Antibody Fv designs against the PTS system mannose-specific EIIAB component

The target was the PTS system mannose-specific EIIAB component from Eubacteriales, possibly a single domain of it.

Target sequence: MIGVLITGHGSFATGMMSASKLIVGPRENYLGVDFLESDNVDTLSHKLRQAMESLGDQILVLVDLAGGSPFKTAVTLKNEFSNKKIEVVSGLNLPMLTSVLLGEKETMEEYVQDAMEMGAVGIKQFKKKPKPQPAAAEDGI

Starting Fv, with heavy (HC) and light (LC) chains each numbered sequentially: VH: QVQLVQSGAEVKKPGASVKVSCKASGYNFRFYYMHWVRQAPGQGLEWMGYIMALFLGEKYNEKFKGKATMTSDTSASTAYMELSSLRSDDTAVYYCARLSKKRRNFAYWGQGTTVTVSS VL: DIVMTQSPSTLSASVGDRVTITCKASQSISKYLAWYQQKPGKAPKLLISDASSLQSGVPSRFSGSGSGTEFTLTISSLQPDDFATYFCQQAKVSPATFGQGTKLEIK

Predicted complex (target, then binder):
Amino acid sequence: MIGVLITGHGSFATGMMSASKLIVGPRENYLGVDFLESDNVDTLSHKLRQAMESLGDQILVLVDLAGGSPFKTAVTLKNEFSNKKIEVVSGLNLPMLTSVLLGEKETMEEYVQDAMEMGAVGIKQFKKKPKPQPAAAEDGI
Amino acid sequence: QVQLVQSGAEVKKPGASVKVSCKASGYNFRFYYMHWVRQAPGQGLEWMGYIMALFLGEKYNEKFKGKATMTSDTSASTAYMELSSLRSDDTAVYYCARLSKKRRNFAYWGQGTTVTVSS
Amino acid sequence: DIVMTQSPSTLSASVGDRVTITCKASQSISKYLAWYQQKPGKAPKLLISDASSLQSGVPSRFSGSGSGTEFTLTISSLQPDDFATYFCQQAKVSPATFGQGTKLEIK
Repeated sequence: MIGVLITGHGSFATGMMSASKLIVGPRENYLGVDFLESDNVDTLSHKLRQAMESLGDQILVLVDLAGGSPFKTAVTLKNEFSNKKIEVVSGLNLPMLTSVLLGEKETMEEYVQDAMEMGAVGIKQFKKKPKPQPAAAEDGI
Repeated sequence: QVQLVQSGAEVKKPGASVKVSCKASGYNFRFYYMHWVRQAPGQGLEWMGYIMALFLGEKYNEKFKGKATMTSDTSASTAYMELSSLRSDDTAVYYCARLSKKRRNFAYWGQGTTVTVSS
Repeated sequence: DIVMTQSPSTLSASVGDRVTITCKASQSISKYLAWYQQKPGKAPKLLISDASSLQSGVPSRFSGSGSGTEFTLTISSLQPDDFATYFCQQAKVSPATFGQGTKLEIK
């Protein structure tokens, strides 16, 4: 079972954990690290390192924004841990998170592929679908 | 035990629509993708797409966009696939299928629904 | 899309024969290949996952091997129940794609 680590700005990580526990229940090897107003890159890095040390040898890190300090810090730490397989995916939403938490995949590559796919297909705009119009009859075209 | 039970065979005229159902049991329906696969007479298998009820996640094989519409009813643990503007080359057996929990293999299949489109 | 090509398309054999079916992928799929058996009027049945992992309840005369782009399904001693159509499927990327099938017939 891979470790799952959420990080992001403010209470993003703990908020996402709260939502996931409501929807799919608790999960082992699952932590969140917030980047709070009281944090800087050094304190964030310390918190993330401690979380990664407790999550075993394979960790999927799920992050709010690709351009932010949580993402950059996670990538830096991925490179620091030569003895772990760490992957970092941004743009976390609940479809992505629930797919990862419910999954029992065997490889990190499968987890990353499923996370990215479900995160994307879970984004919907409400639209009233137009009724399909009958195609012209094959014989009459 | 995971079971997928599909609606019965359909005979339709060109231009009509058909809605195939797939009732699931033995697992939490809303947490799994339901896939649809077709097999034209004497042909191989074609993946059509999937739906996942939890967040209305859906994906279509480009070949079937505009032809197929996949929906679900979580309270009935049932997935649906509607085919519109039927043509004779839509004649096929349509299967619902679910992946295994660990792999992207289709471990569970419905019995298939034969749709025949004839003038 | 990853194209899956099976050979042969049709195979005639007798009970007791050893048969081999091959499947080629248009690009590497690592070990992520499945084999299915389908009898007329029935849904496909999963036989093998991850190229070589036999599903529960599948007879041990079935075996699979390969990785990357080339894979084989072997039936070591054909039984009457084994005459069917066999499909491979790549399970690495979406969309899932299947080989065209190999029909195994009684000689």

All structures and outcomes here were computed, so they are plausible predictions that no measurement has confirmed.

The first design combined HC Arg103Leu with LC Lys31Val, and predicted binding was weaker than for the starting Fv. HC Arg103, in CDR-H3, had lain against target Glu106 and formed a salt bridge with it, while LC Lys31, in CDR-L1, grazed the same glutamate. The new complex could not be placed reliably, but two hydrophobic side chains were probably poor substitutes for positive charges beside an acidic loop.

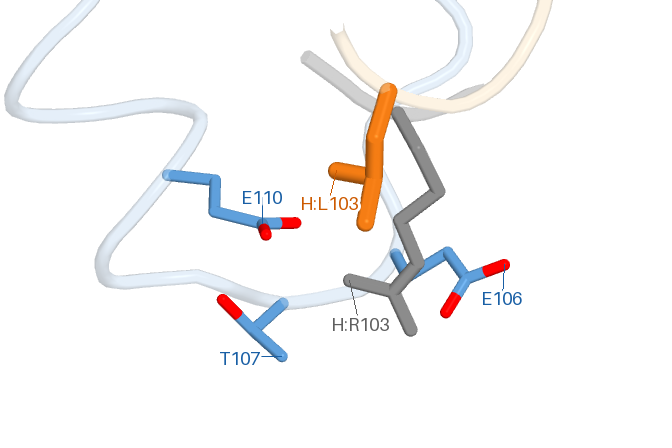
HC Arg103Leu with target Glu106, Thr107 and Glu110, showing the old side chain in gray, the new one in orange and target residues in blue. Throughout, dashed lines are the polar contacts of just the one model drawn; the discussion ignores those that don't recur across predictions.

HC Met52Arg, in CDR-H2, was computed to be unfavorable relative to the start. The methionine had only brushed target Met118. No dependable binding geometry emerged for the arginine, whose charge may have been unwelcome on this nonpolar helical surface.

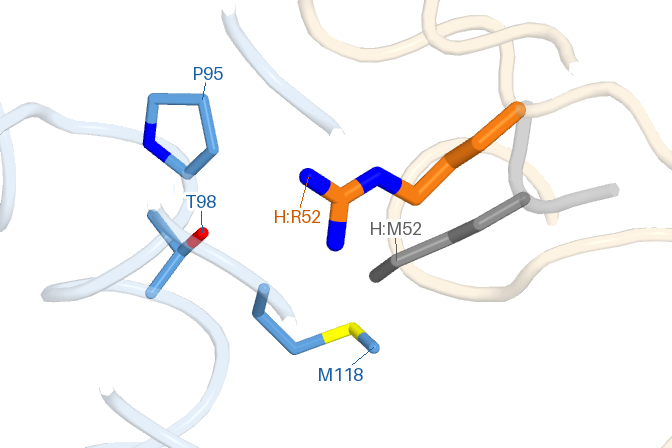
HC Met52Arg with target Pro95, Thr98 and Met118.

Pairing HC Phe31Lys with LC Tyr32Lys gave a predicted loss, leaving the starting Fv as the best design so far. In CDR-H1, HC Phe31 had rested on target Leu102. In CDR-L1, LC Tyr32 had hydrogen-bonded to target Thr107 and leaned on Glu110. The lysines' placement was uncertain, and losing either ring could have been responsible.

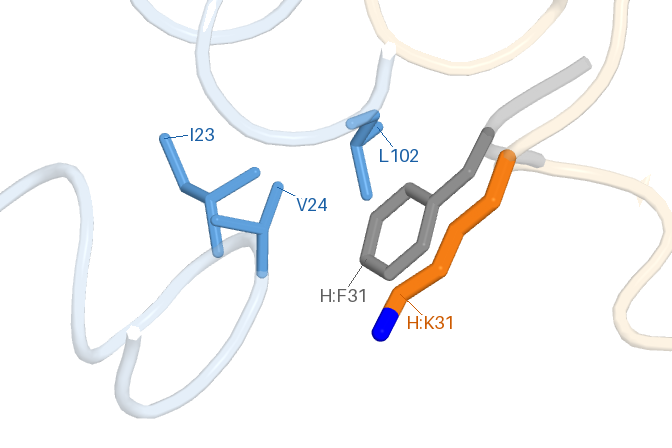
HC Phe31Lys with target Ile23, Val24 and Leu102.

HC Met52Phe produced a large predicted gain and became the best design so far. Where methionine had scarcely reached target Met118, phenylalanine packed against it, suggesting that a rigid, nonpolar ring filled the space more fully. Elsewhere, HC Arg30 gained a hydrogen bond to the backbone of target Ile23, and LC Tyr32 gained one to target Glu110.

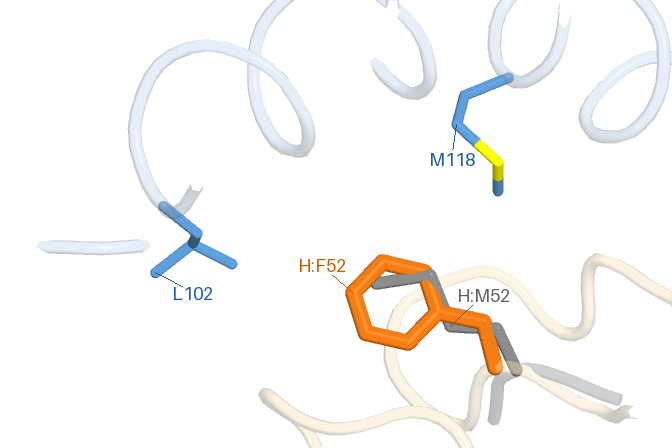
HC Met52Phe with target Leu102 and Met118.

Adding HC Gly57Ser and LC Tyr32Thr to that design was predicted to weaken binding greatly. HC Gly57, in CDR-H2, had made glancing contact with target Val121, and LC Tyr32 had bonded to target Glu110. Serine might have crowded the loop or strained a backbone suited to glycine, and threonine might have been too short to reach the glutamate. With no trustworthy structure and both changes made together, the cause stayed open.

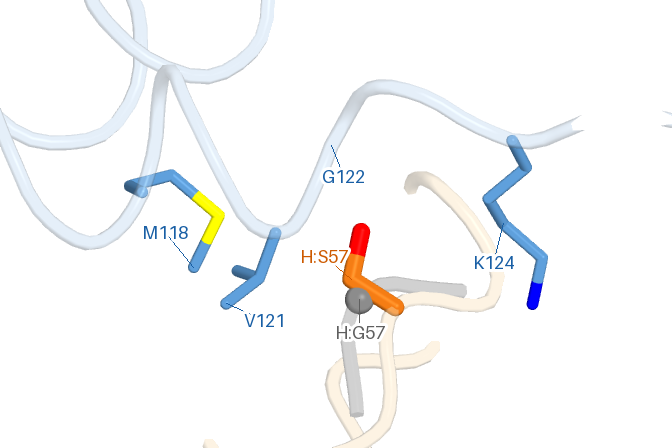
HC Gly57Ser with target Met118, Val121, Gly122 and Lys124.

HC Phe52Lys together with LC Tyr32Lys brought a large predicted loss. This design gave up both the ring against target Met118 and the tyrosine that bonded to target Glu110. Its position on the target was too uncertain to show what either lysine did.

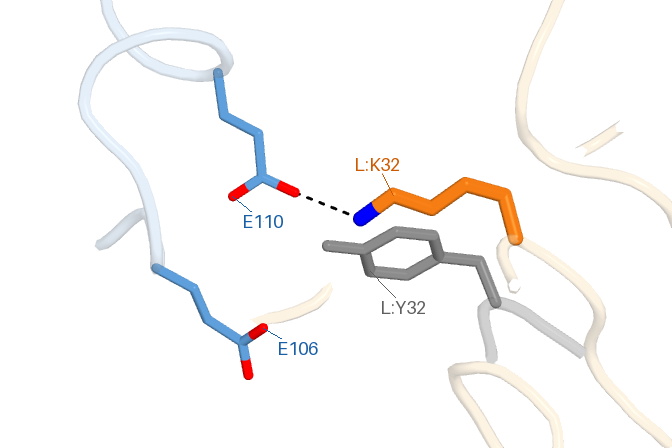
LC Tyr32Lys with target Glu106 and Glu110.

LC Tyr32Lys alone left predicted binding about the same and was not kept. Salt bridges to target Glu106 and Glu110 replaced the hydrogen bond to Glu110, apparently an even trade. This pointed to HC Phe52Lys as the main cause of the preceding loss, consistent with charge being unsuitable near target Met118. It also cast suspicion on HC Phe31Lys in the earlier pair, although that design had a different background.

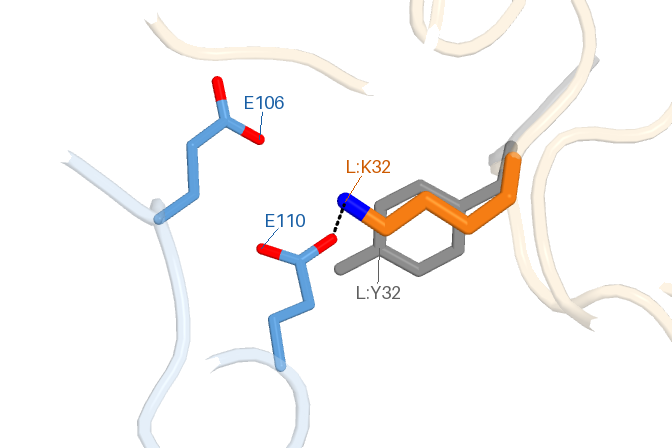
LC Tyr32Lys beside target Glu106 and Glu110.

HC Tyr32Phe, in CDR-H1, was computed to be neutral and was set aside. Neither ring made lasting contact with the target, so the hydroxyl seemed to contribute little.

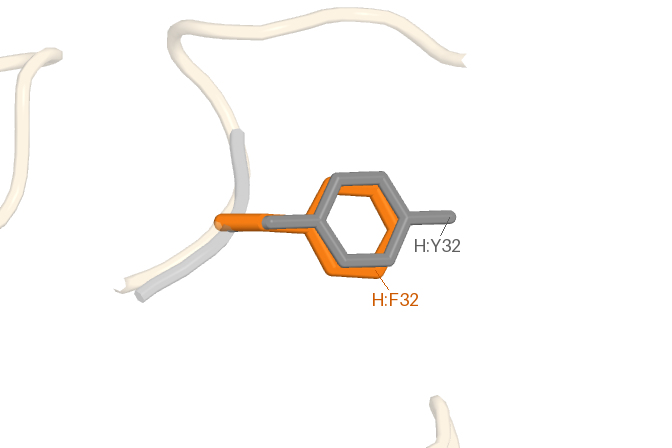
HC Tyr32Phe, with no target residue near enough to draw.

With HC Leu56Asp and LC Pro95Ser, predicted binding was stronger, and both changes were carried forward. HC Asp56, in CDR-H2, kept the backbone hydrogen bond that leucine had made to target Lys124. Its negative charge may have suited that lysine, though no salt bridge appeared between them. LC position 95, in CDR-L3, had no persistent contact before or after, but removing proline may have freed the loop, as neighboring LC Ser94 gained a hydrogen bond to target Glu117. HC Arg103 also gained packing against target Glu106 and a salt bridge to Glu110, while LC Tyr32 lost its hydrogen bond to the latter. Neither change could be credited alone.

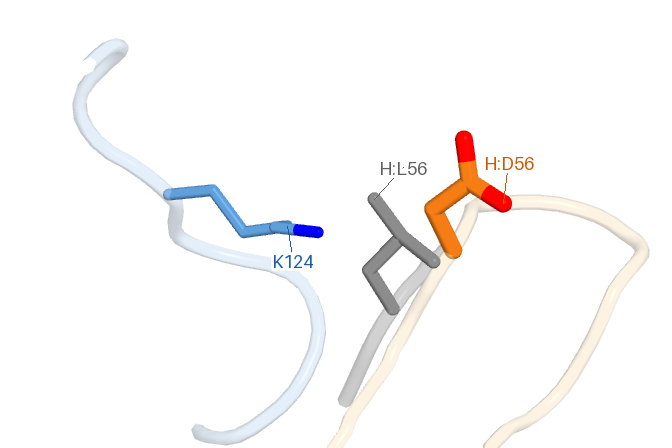
HC Leu56Asp with target Lys124.

LC Ser53Thr, in CDR-L2, made no appreciable difference to predicted binding and was not retained. Neither residue engaged the target consistently, so the added methyl group presumably had nothing there to pack against.

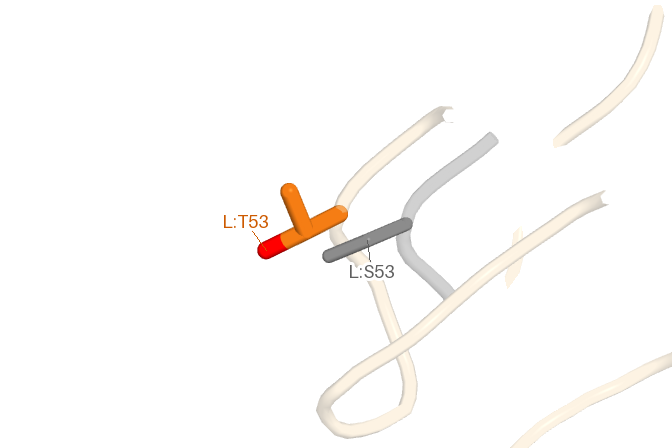
LC Ser53Thr, with no target residue within drawing range.

HC Leu99Pro, in CDR-H3, was computed to be favorable and joined the best design so far. The contacts did not explain this, since neither residue stayed in touch with the target. Proline restricts the backbone and may have steadied the loop that presented HC Lys101 through Arg104 to the target's acidic residues.

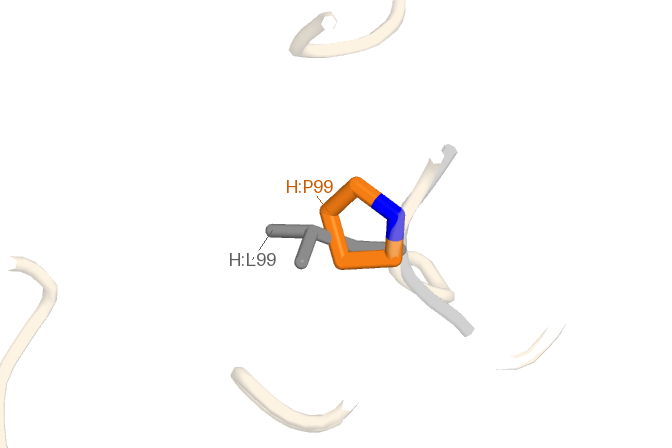
HC Leu99Pro, with no target residue close enough to show.

The combination of HC Phe31Val and HC Phe52Trp was predicted to weaken binding sharply. HC Phe31 had spanned target Val24 and Leu102, whereas valine reached only Leu102. Tryptophan kept the contact with target Met118 and added Pro95, Thr98 and Ser99, but the antibody shifted. HC Phe55 moved from target Met118 and Gly122 to Leu94 and Thr98, and HC Lys101 lost its packing against target Glu104. HC Lys19 also came near the like charge of target Lys129. The larger ring may have displaced its neighbors despite touching more of the target, though valine's share of the loss was unknown.

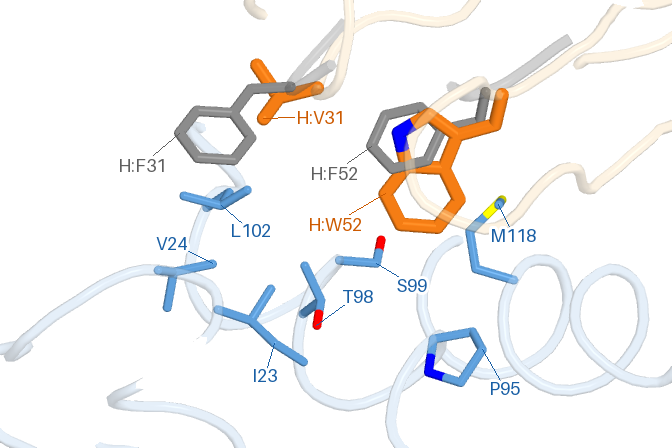
HC Phe52Trp and HC Phe31Val with target residues including Val24, Pro95, Thr98, Ser99, Leu102 and Met118.

After HC Arg103Ser, predicted binding was essentially unchanged, and arginine stayed. Serine gave up the salt bridges to target Glu106 and Glu110 and only skimmed target Lys105. Those bridges may have added little net benefit, as is common when water competes for charged groups.

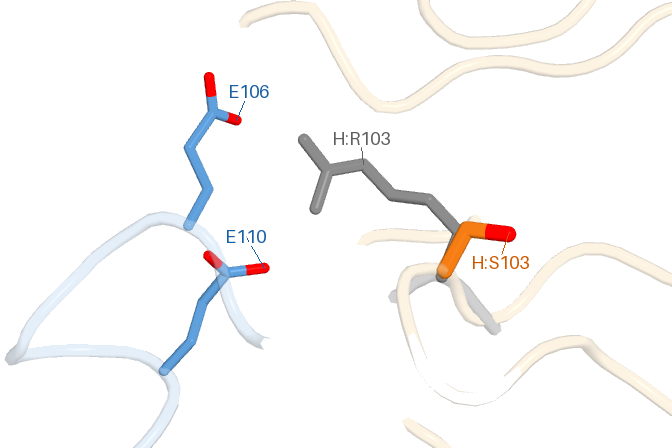
HC Arg103Ser with target Glu106 and Glu110.

HC Phe52Met with HC Lys101Pro was computed to be strongly unfavorable. The phenylalanine had covered target Met118, and the lysine had lain along target Glu104 and made a backbone hydrogen bond to Lys105. Neither replacement held a stable contact, and LC Tyr32 lost its packing against target Glu110. Undoing the earlier gain at HC position 52 probably contributed, and proline, which lacks a backbone NH, may also have disturbed CDR-H3.

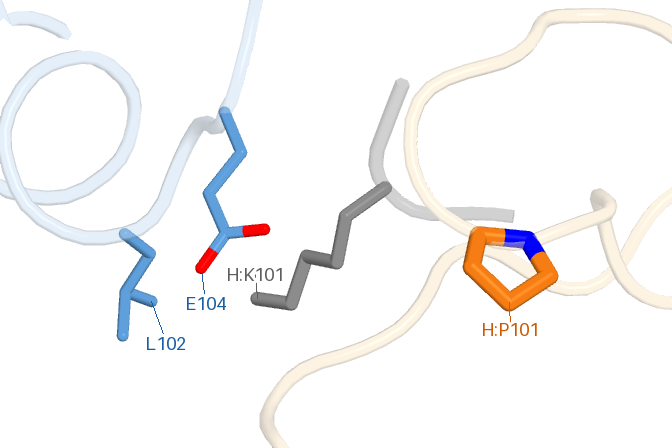
HC Lys101Pro with target Leu102 and Glu104.

HC Arg30Asp with LC Ser94Gly resulted in a predicted loss. In CDR-H1, the shorter aspartate did not maintain arginine's hydrogen bond to the backbone of target Ile23. In CDR-L3, glycine lost serine's hydrogen bond to target Glu117 and made only faint contact. A new salt bridge from HC Arg104 to that glutamate apparently did not compensate.

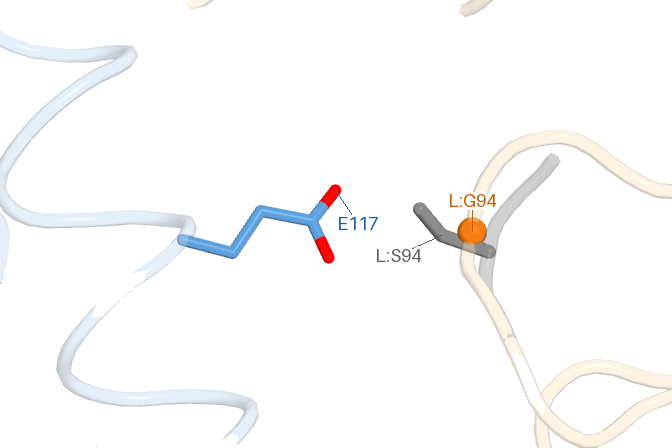
LC Ser94Gly with target Glu117.

The best design overall carried HC Met52Phe, HC Leu56Asp, HC Leu99Pro and LC Pro95Ser. Its interface was modelled with confidence, and its predicted binding was much stronger than that of the start.

Final sequence: VH: QVQLVQSGAEVKKPGASVKVSCKASGYNFRFYYMHWVRQAPGQGLEWMGYIFALFDGEKYNEKFKGKATMTSDTSASTAYMELSSLRSDDTAVYYCARPSKKRRNFAYWGQGTTVTVSS VL: DIVMTQSPSTLSASVGDRVTITCKASQSISKYLAWYQQKPGKAPKLLISDASSLQSGVPSRFSGSGSGTEFTLTISSLQPDDFATYFCQQAKVSSATFGQGTKLEIK

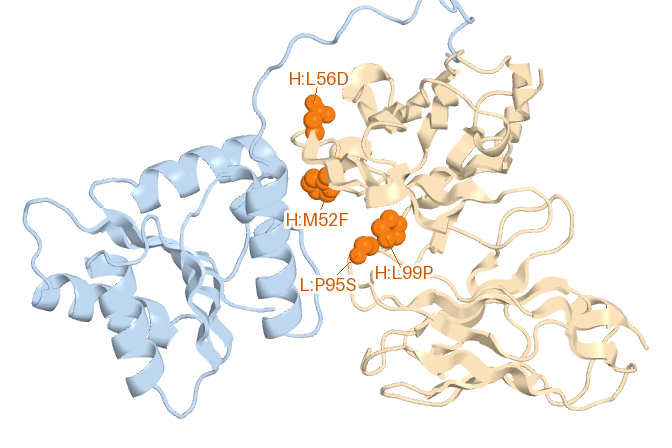
The final complex, with the target pale blue, the binder pale orange and side chains that differ from the start as orange spheres.

The predictions favored a nonpolar center, with HC Phe52, Tyr33 and Phe55 around target Met118, HC Phe31 on target Val24 and Leu102, and HC Leu54 on target Ile23 and Thr98. Phenylalanine at HC position 52 was the clearest preference. Around this center, basic CDR-H3 residues faced target Glu104, Glu106, Glu110 and Asp114, although HC Arg103 alone was replaceable. HC Tyr50, HC Lys59 and LC Ser94 supplied polar partners for target Glu117, HC Glu58 paired with target Lys124, and HC Arg30 reached the target backbone. The predictions also favored HC Pro99, and HC Asp56 together with LC Ser95. They argued against positive charge at HC position 52 and, on the evidence of paired changes only, against tryptophan there, removing the HC Phe31 ring, proline at HC position 101, and giving up the hydrogen bonds of HC Arg30 and LC Ser94.